# Side-chain chemistry of a minibinder against the cysteine metabolism repressor

A surface rich in lysine and arginine poses a chemical problem: its flexible, well-solvated side chains must be compensated for any water that a binder displaces. The site considered here, on the cysteine metabolism repressor from Bacillota, combined such residues with tyrosines and glutamates. No binding was measured, and all structures and outcomes were computed predictions.

Target sequence: MMVSTKGRYALRVMVELAARGLEEFVPLKEIAEHQEISEKYLEAIMKSLVKEGLVTGLRGKGGGYRLSKPPAQYTVGSILKVTEGSLAPVACLGQNAAPCPRAERCATYPMWKRLNQLIDDFFEGITLEQLAGESQGQNGGHYVI

Starting 82-residue minibinder: NLLQILILRRQIRKIEKVEKKLEKKKNKLKAKLAKAEAKAGGKAKEDPEVQRLEAEIEAVSDVIDPLLDMIAEKKEKIKFLQ

In silico complex, binder last:
Amino acid sequence: MMVSTKGRYALRVMVELAARGLEEFVPLKEIAEHQEISEKYLEAIMKSLVKEGLVTGLRGKGGGYRLSKPPAQYTVGSILKVTEGSLAPVACLGQNAAPCPRAERCATYPMWKRLNQLIDDFFEGITLEQLAGESQGQNGGHYVI
Amino acid sequence: NLLQILILRRQIRKIEKVEKKLEKKKNKLKAKLAKAEAKAGGKAKEDPEVQRLEAEIEAVSDVIDPLLDMIAEKKEKIKFLQ
Repeated sequence: MMVSTKGRYALRVMVELAARGLEEFVPLKEIAEHQEISEKYLEAIMKSLVKEGLVTGLRGKGGGYRLSKPPAQYTVGSILKVTEGSLAPVACLGQNAAPCPRAERCATYPMWKRLNQLIDDFFEGITLEQLAGESQGQNGGHYVI
Repeated sequence: NLLQILILRRQIRKIEKVEKKLEKKKNKLKAKLAKAEAKAGGKAKEDPEVQRLEAEIEAVSDVIDPLLDMIAEKKEKIKFLQ
């Protein structure tokens, strides 16, 4: 498993929208400039996030994007599942995988299942609010990314 | 890493050529959609030709989006090689 550029960019965008609050729509161009993502690619990312209900879009003057719900109601896992489709470490545990016929005989399957649960627990255990707050704390600690 | 950067840039250009052709097709469909919406007036959402054009535009977008993902991944690799 490797988190895609789309997934990484989506998380950065969601963190920025969390910092901007739920009242104002943030223009696409402003997000693209701040995050250093091309407008065309950001538009494609935002289309995915809007389609899945994570972000609300508004067309026209004064439009843009904002979170659909408070940051505490998102998990990193929920955002990454939109961009990656599945967080499973191996194909036989993927979202659309058929039950593995070798599961009872496979020496490594119990290990992969445990890793899959560990990955899911890790990402589902981090809220967008927590992620956005850690970014601000890093600035206060002098060690910023 | 200069050779790797040049290879990645060439791959990006090849993908961008395909993506640009698809964007032109999408723009032509959008122009047809605008005409069909104007012709249908207030019932544009229910018009079969409008619905057909919207589906075609969505289908083209579904081909374009993975190409944009590929370009973004390769550009990120170049950043780490510089």

Each mutant was built on and compared with the current lead, initially the starting design. Substitutions, all in the binder, were carried forward only where stated.

## Helix 1 opposite target Lys40

The first mutant combined Lys21Pro, Glu23Ser and Lys26Asp. Glu23 had grazed target Lys40, and neither binder lysine had a steady contact. The predicted complex seemed far more tightly bound, and this mutant became the current lead with all three substitutions.

Ser23 rested against target Lys40, and Asp26 formed a salt bridge to it despite lying near target Glu43. Binder Asn27 gained a hydrogen bond to the same lysine, while binder Glu19 lost its bridge. Binder Lys30 paired with target Glu43, though close to target Lys40. Better charge matching probably contributed, but no substitution was isolated.

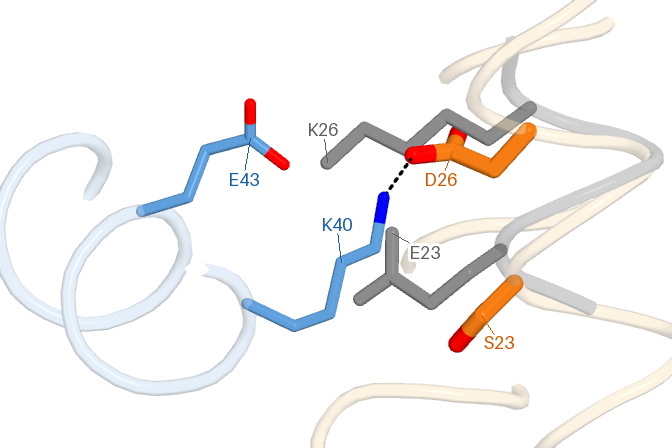
Lys26Asp and Glu23Ser near target Lys40 and Glu43, with the old binder overlaid on the new pose (old side chains gray, new orange, target blue). Here and below, any dashes link polar atoms that lie close in one sampled model; only those that persist from model to model count as bonds in the text.

Ser23Thr altered a residue lying against target Lys40, while Lys43Arg and Asp62Asn changed positions without steady contacts. Predicted binding decreased. Thr23 still met target Lys40, but binder Asn27 lost its hydrogen bond, perhaps because the added methyl disturbed the local fit.

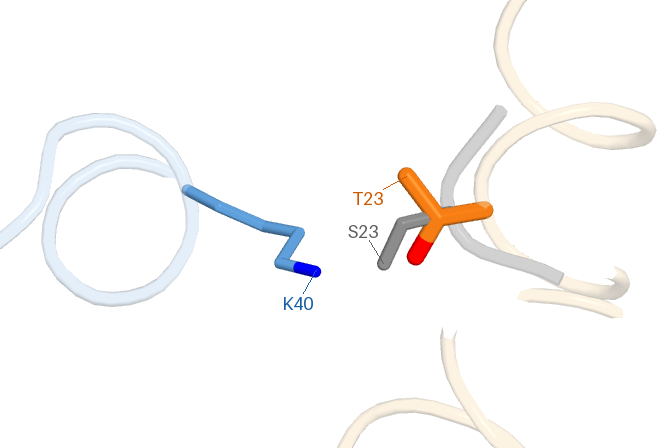
Ser23Thr beside target Lys40.

## The middle of helix 2 and target Tyr41

Ser23Ala, Leu33Ala and Asp65Phe came together. Ser23 had touched target Lys40, Leu33 had brushed target Arg59, and Asp65 had met target Ala44 and bridged to target Lys47. The mutant underperformed the current lead in the prediction. Phe65 lay against target Lys6, Tyr41, Ala44 and Ile45, and binder Glu58 took over the bridge, but both alanines made less contact. The new nonpolar packing apparently did not repay the losses.

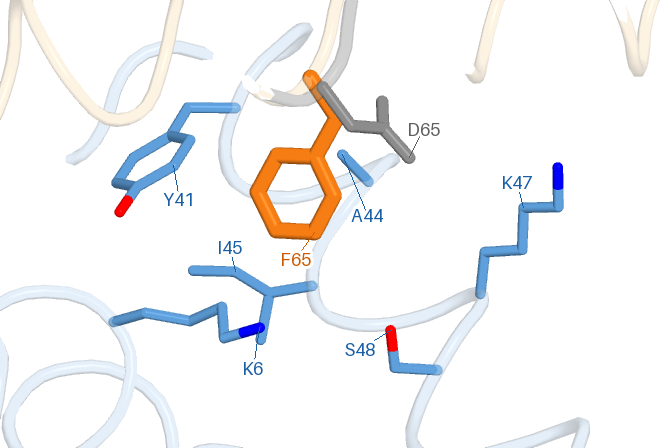
Asp65Phe among target Lys6, Tyr41, Ala44, Ile45, Lys47 and Ser48.

The next mutant carried Asp26Glu, Leu68Phe and Asp69Glu. Asp26 had paired with target Lys40, Leu68 had covered target Lys40 and Tyr41, and Asp69 had hydrogen-bonded to that tyrosine. The changes seemed to hurt modelled binding greatly. Glu69 touched target Lys6 and Tyr41 without the hydrogen bond, Phe68 lost the tyrosine, and target Lys40 lost binder partners 23, 26 and 27. The larger side chains probably fitted poorly despite conserving charge.

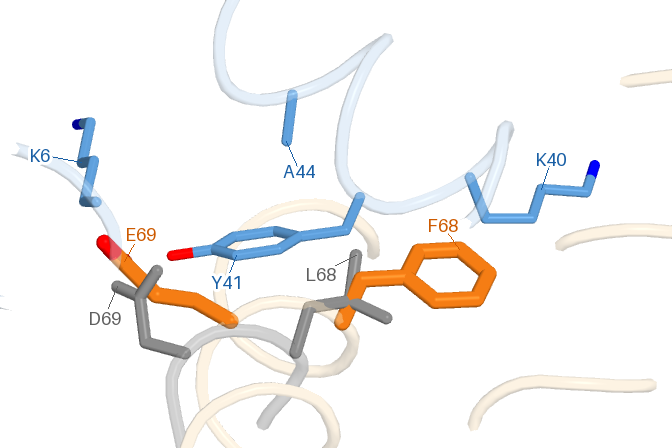
Leu68Phe and Asp69Glu with target Lys6, Lys40, Tyr41 and Ala44.

Glu37Tyr, Asp69Met and Lys79Phe replaced, respectively, a salt-bridge partner of target Arg59, the hydrogen-bond partner of target Tyr41 and a marginal neighbor of target Tyr9. On this prediction, they made binding much weaker. Tyr37 lay against target Arg59, Met69 against target Lys6 and Tyr41, and Phe79 had no steady partner. Binder Glu76 switched its hydrogen bond from target Tyr9 to Thr5. Packing seemed a poor replacement for polar pairing.

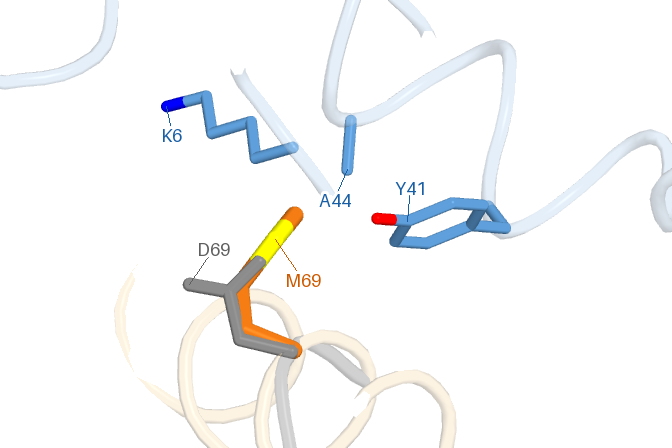
Asp69Met with target Lys6, Tyr41 and Ala44.

Ser61Asp, Leu68Met and Lys79Arg followed. Ser61 had skimmed target Lys47, Leu68 had covered target Lys40 and Tyr41, and Lys79 had grazed target Tyr9. The modelled complex seemed more loosely bound. Asp61 gained a bridge to target Lys47 and Met68 kept both contacts, but Arg79 approached target Arg8. Repulsion there, or methionine's flexibility, may have outweighed the gain.

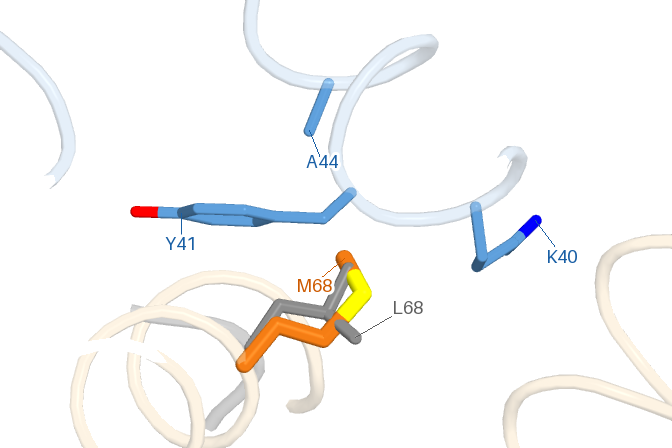
Leu68Met with target Lys40, Tyr41 and Ala44.

Glu37Asp shortened the partner of target Arg59, while Asp69Gly and Ala72Lys altered two residues touching target Tyr41. Computed binding fell steeply. The binder could not be placed reliably, so its new contacts were unknown. Glycine may have destabilized the helix, and lysine added positive charge opposite a basic surface.

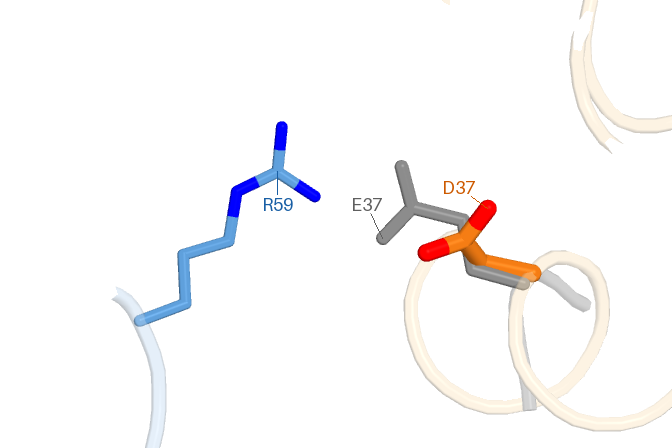
Glu37Asp near target Arg59, with the mutant overlaid on the current lead's pose.

Asp26Glu, Glu37Asp and Ala72Leu changed partners of target Lys40, Arg59 and Tyr41, respectively. This mutant was predicted to fall far short of the current lead. Both salt bridges survived and Leu72 reached target Thr5, Tyr9 and Tyr41, yet binder Ser23 and Asn27 lost target Lys40. Both Asp26Glu mutants shared that loss, suggesting that the longer acid disrupted the cluster.

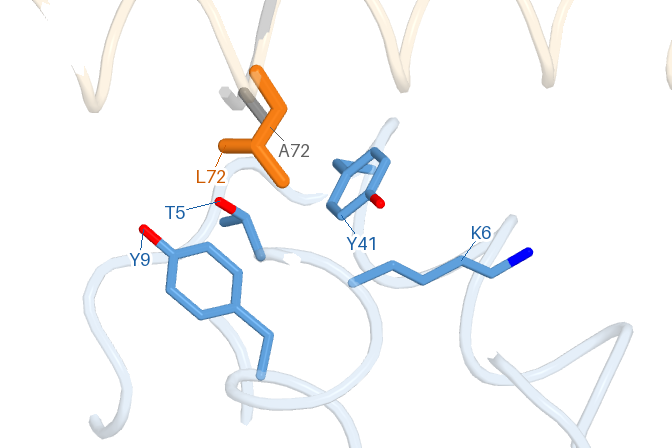
Ala72Leu among target Thr5, Lys6, Tyr9 and Tyr41.

## The end of helix 2 and the target's N-terminal helix

Asn27Asp, Lys30Ala and Glu73Asp were combined. Asn27 had hydrogen-bonded to target Lys40, Lys30 had paired with target Glu43, and Glu73 had bonded to the backbone and side chain of target Thr5. The changes seemed to do essentially nothing to predicted binding, and the lead was kept. Asp73 retained only the side-chain bond and Ala30 lost contact, but Asp27 bridged to target Lys40 and binder Ser61 hydrogen-bonded to target Lys47. Gains and losses plausibly cancelled.

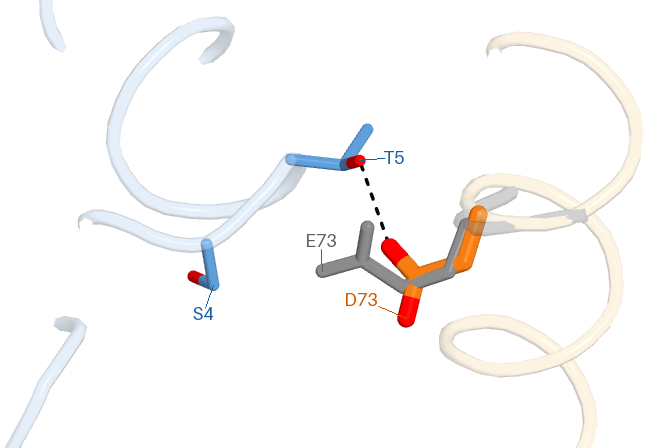
Glu73Asp beside target Ser4 and Thr5.

Pro21Lys and Glu56Gln, at positions without steady contacts, accompanied Glu76Asp. Glu76 had touched target Thr5, bridged to target Arg8 and hydrogen-bonded to target Tyr9. The prediction indicated much weaker binding. Asp76 kept only the bridge, probably for lack of reach. Binder Ser23 and Asn27 also lost target Lys40, so removing the proline may have acted indirectly.

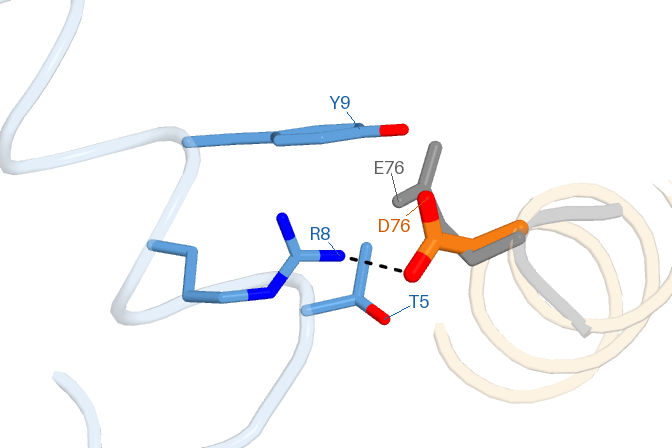
Glu76Asp with target Thr5, Arg8 and Tyr9.

Ser61Lys and Asp65Leu changed the residues facing target Lys47, and Glu76Gln changed the partner of target Thr5, Arg8 and Tyr9. The computed complex seemed far more loosely bound. No dependable arrangement emerged. Removing two bridging acids while adding a lysine likely eroded electrostatic attraction.

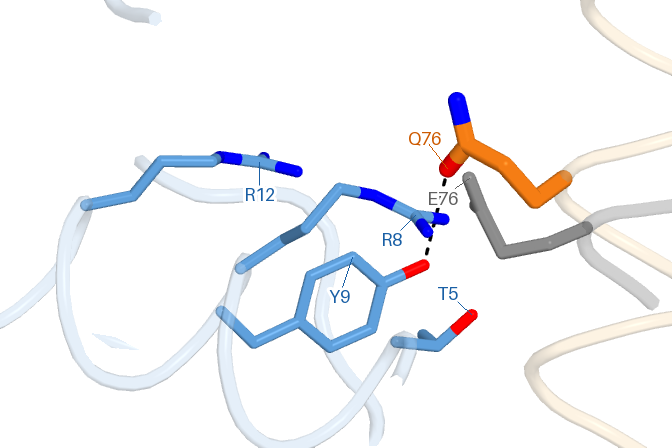
Glu76Gln with target Thr5, Arg8, Tyr9 and Arg12.

Ser61Pro, Asp69Pro and Glu73Ile replaced a light contact with target Lys47 and the hydrogen-bond partners of target Tyr41 and Thr5. Predicted binding dropped sharply, and the binder's position was uncertain. Two prolines probably distorted helix 2, and isoleucine's side chain could not hydrogen-bond.

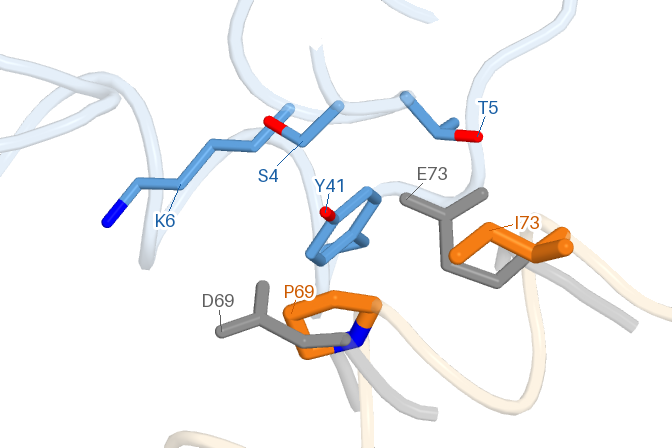
Glu73Ile and Asp69Pro near target Ser4, Thr5, Lys6 and Tyr41, with the mutant overlaid on the current lead's pose.

## The target's Arg59 loop and contacts along both binder helices

Asn27Thr, Glu37Ile and Lys79Leu altered residues that had bonded to target Lys40, bridged to target Arg59 and brushed target Tyr9. The mutant trailed the current lead in predicted binding. Thr27 preserved the hydrogen bond, but Ile37 only grazed the arginine and Leu79 lost contact. The missing salt bridge was the likeliest cause.

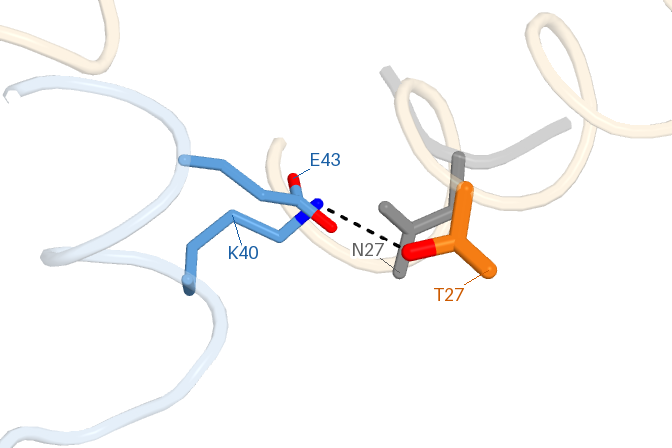
Asn27Thr near target Lys40 and Glu43.

Leu68Phe, Glu73Asp and Glu76Arg came next. Leu68 had covered target Lys40 and Tyr41, while the glutamates had together engaged target Thr5, Arg8 and Tyr9. The changes seemed to damage modelled binding severely, leaving no trustworthy placement. Arg76 may have repelled target Arg8, although Leu68Phe had also featured in an earlier large decline.

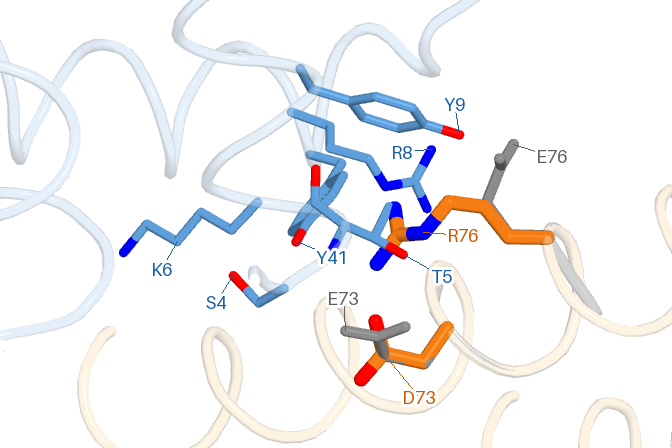
Glu76Arg and Glu73Asp near target Ser4, Thr5, Lys6, Arg8, Tyr9 and Tyr41, with the mutant overlaid on the current lead's pose.

Ser23Gly, Glu37Gln and Glu73Gln changed partners of target Lys40, Arg59 and Thr5, respectively. On this prediction, binding became weaker. Gln37 offered a hydrogen bond in place of the salt bridge, Gly23 and Gln73 scarcely reached their partners, and binder Glu76 lost target Thr5. Neutral amides apparently could not stand in for the acids, though glycine may have contributed.

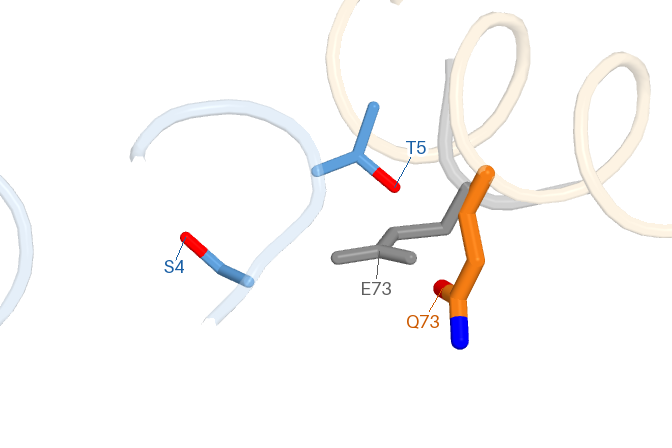
Glu73Gln beside target Ser4 and Thr5.

Asn27Asp was joined by Ala34Tyr and Ile78Val. Only Asn27 had made a steady contact, its hydrogen bond to target Lys40. The predicted complex seemed more tightly bound, and this mutant became the current lead. Asp27 bridged to target Lys40 despite nearby target Glu43, Tyr34 brushed target Arg59 and Gly60, and Val78 had no steady partner. The added bridge plausibly helped, having perhaps been offset earlier by Lys30Ala and Glu73Asp, but its effect was not isolated.

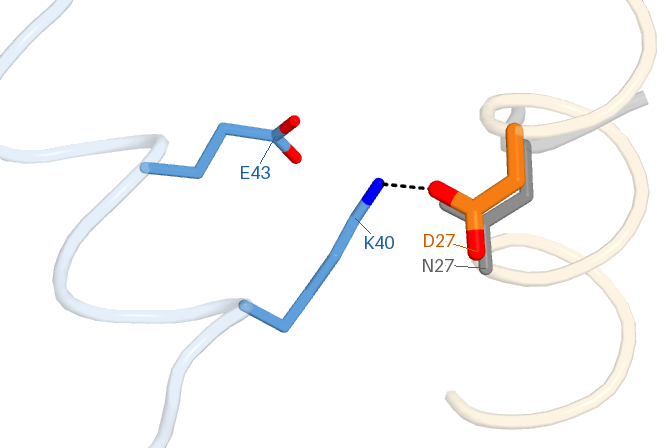
Asn27Asp near target Lys40 and Glu43.

## The whole interface

This last mutant was the best overall, with far stronger predicted binding than the start. It carried Lys21Pro, Glu23Ser, Lys26Asp, Asn27Asp, Ala34Tyr and Ile78Val.

Final sequence: NLLQILILRRQIRKIEKVEKPLSKKDDKLKAKLYKAEAKAGGKAKEDPEVQRLEAEIEAVSDVIDPLLDMIAEKKEKVKFLQ

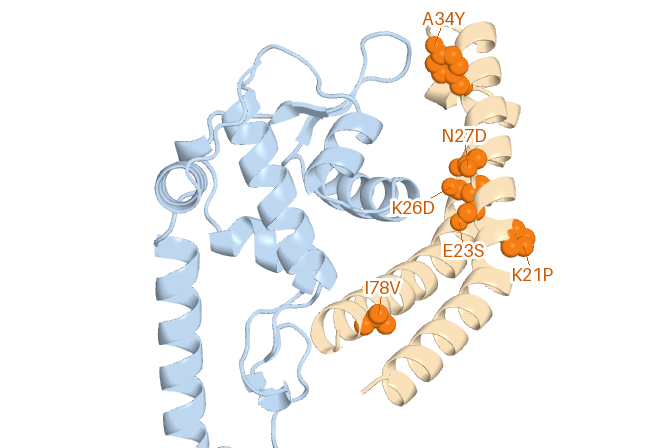
The final complex, with the target pale blue, the binder pale orange and side chains differing from the start as orange spheres.

Although every mutant combined several substitutions, the predictions broadly favored an acidic binder face with side chains of matched length. On helix 1, they favored Ser23, Asp26 and Asp27 around target Lys40, with Lys30 opposite target Glu43 and Glu37 opposite target Arg59. On helix 2, they favored short acids at 65 and 69 for target Lys47 and Tyr41, nonpolar Leu68 and small Ala72 against that tyrosine, and a glutamate at 76 for target Thr5, Arg8 and Tyr9. Position 73 favored an acid for target Thr5, with glutamate making fuller contact.

The predictions disfavored neutralizing these acids, lengthening Asp26 or Asp69, shortening Glu76, adding positive charge near the target's basic residues, and placing proline or glycine within helix 2. Bulkier nonpolar residues at established contacts brought no predicted gain in any combination tried, even when they touched more of the target.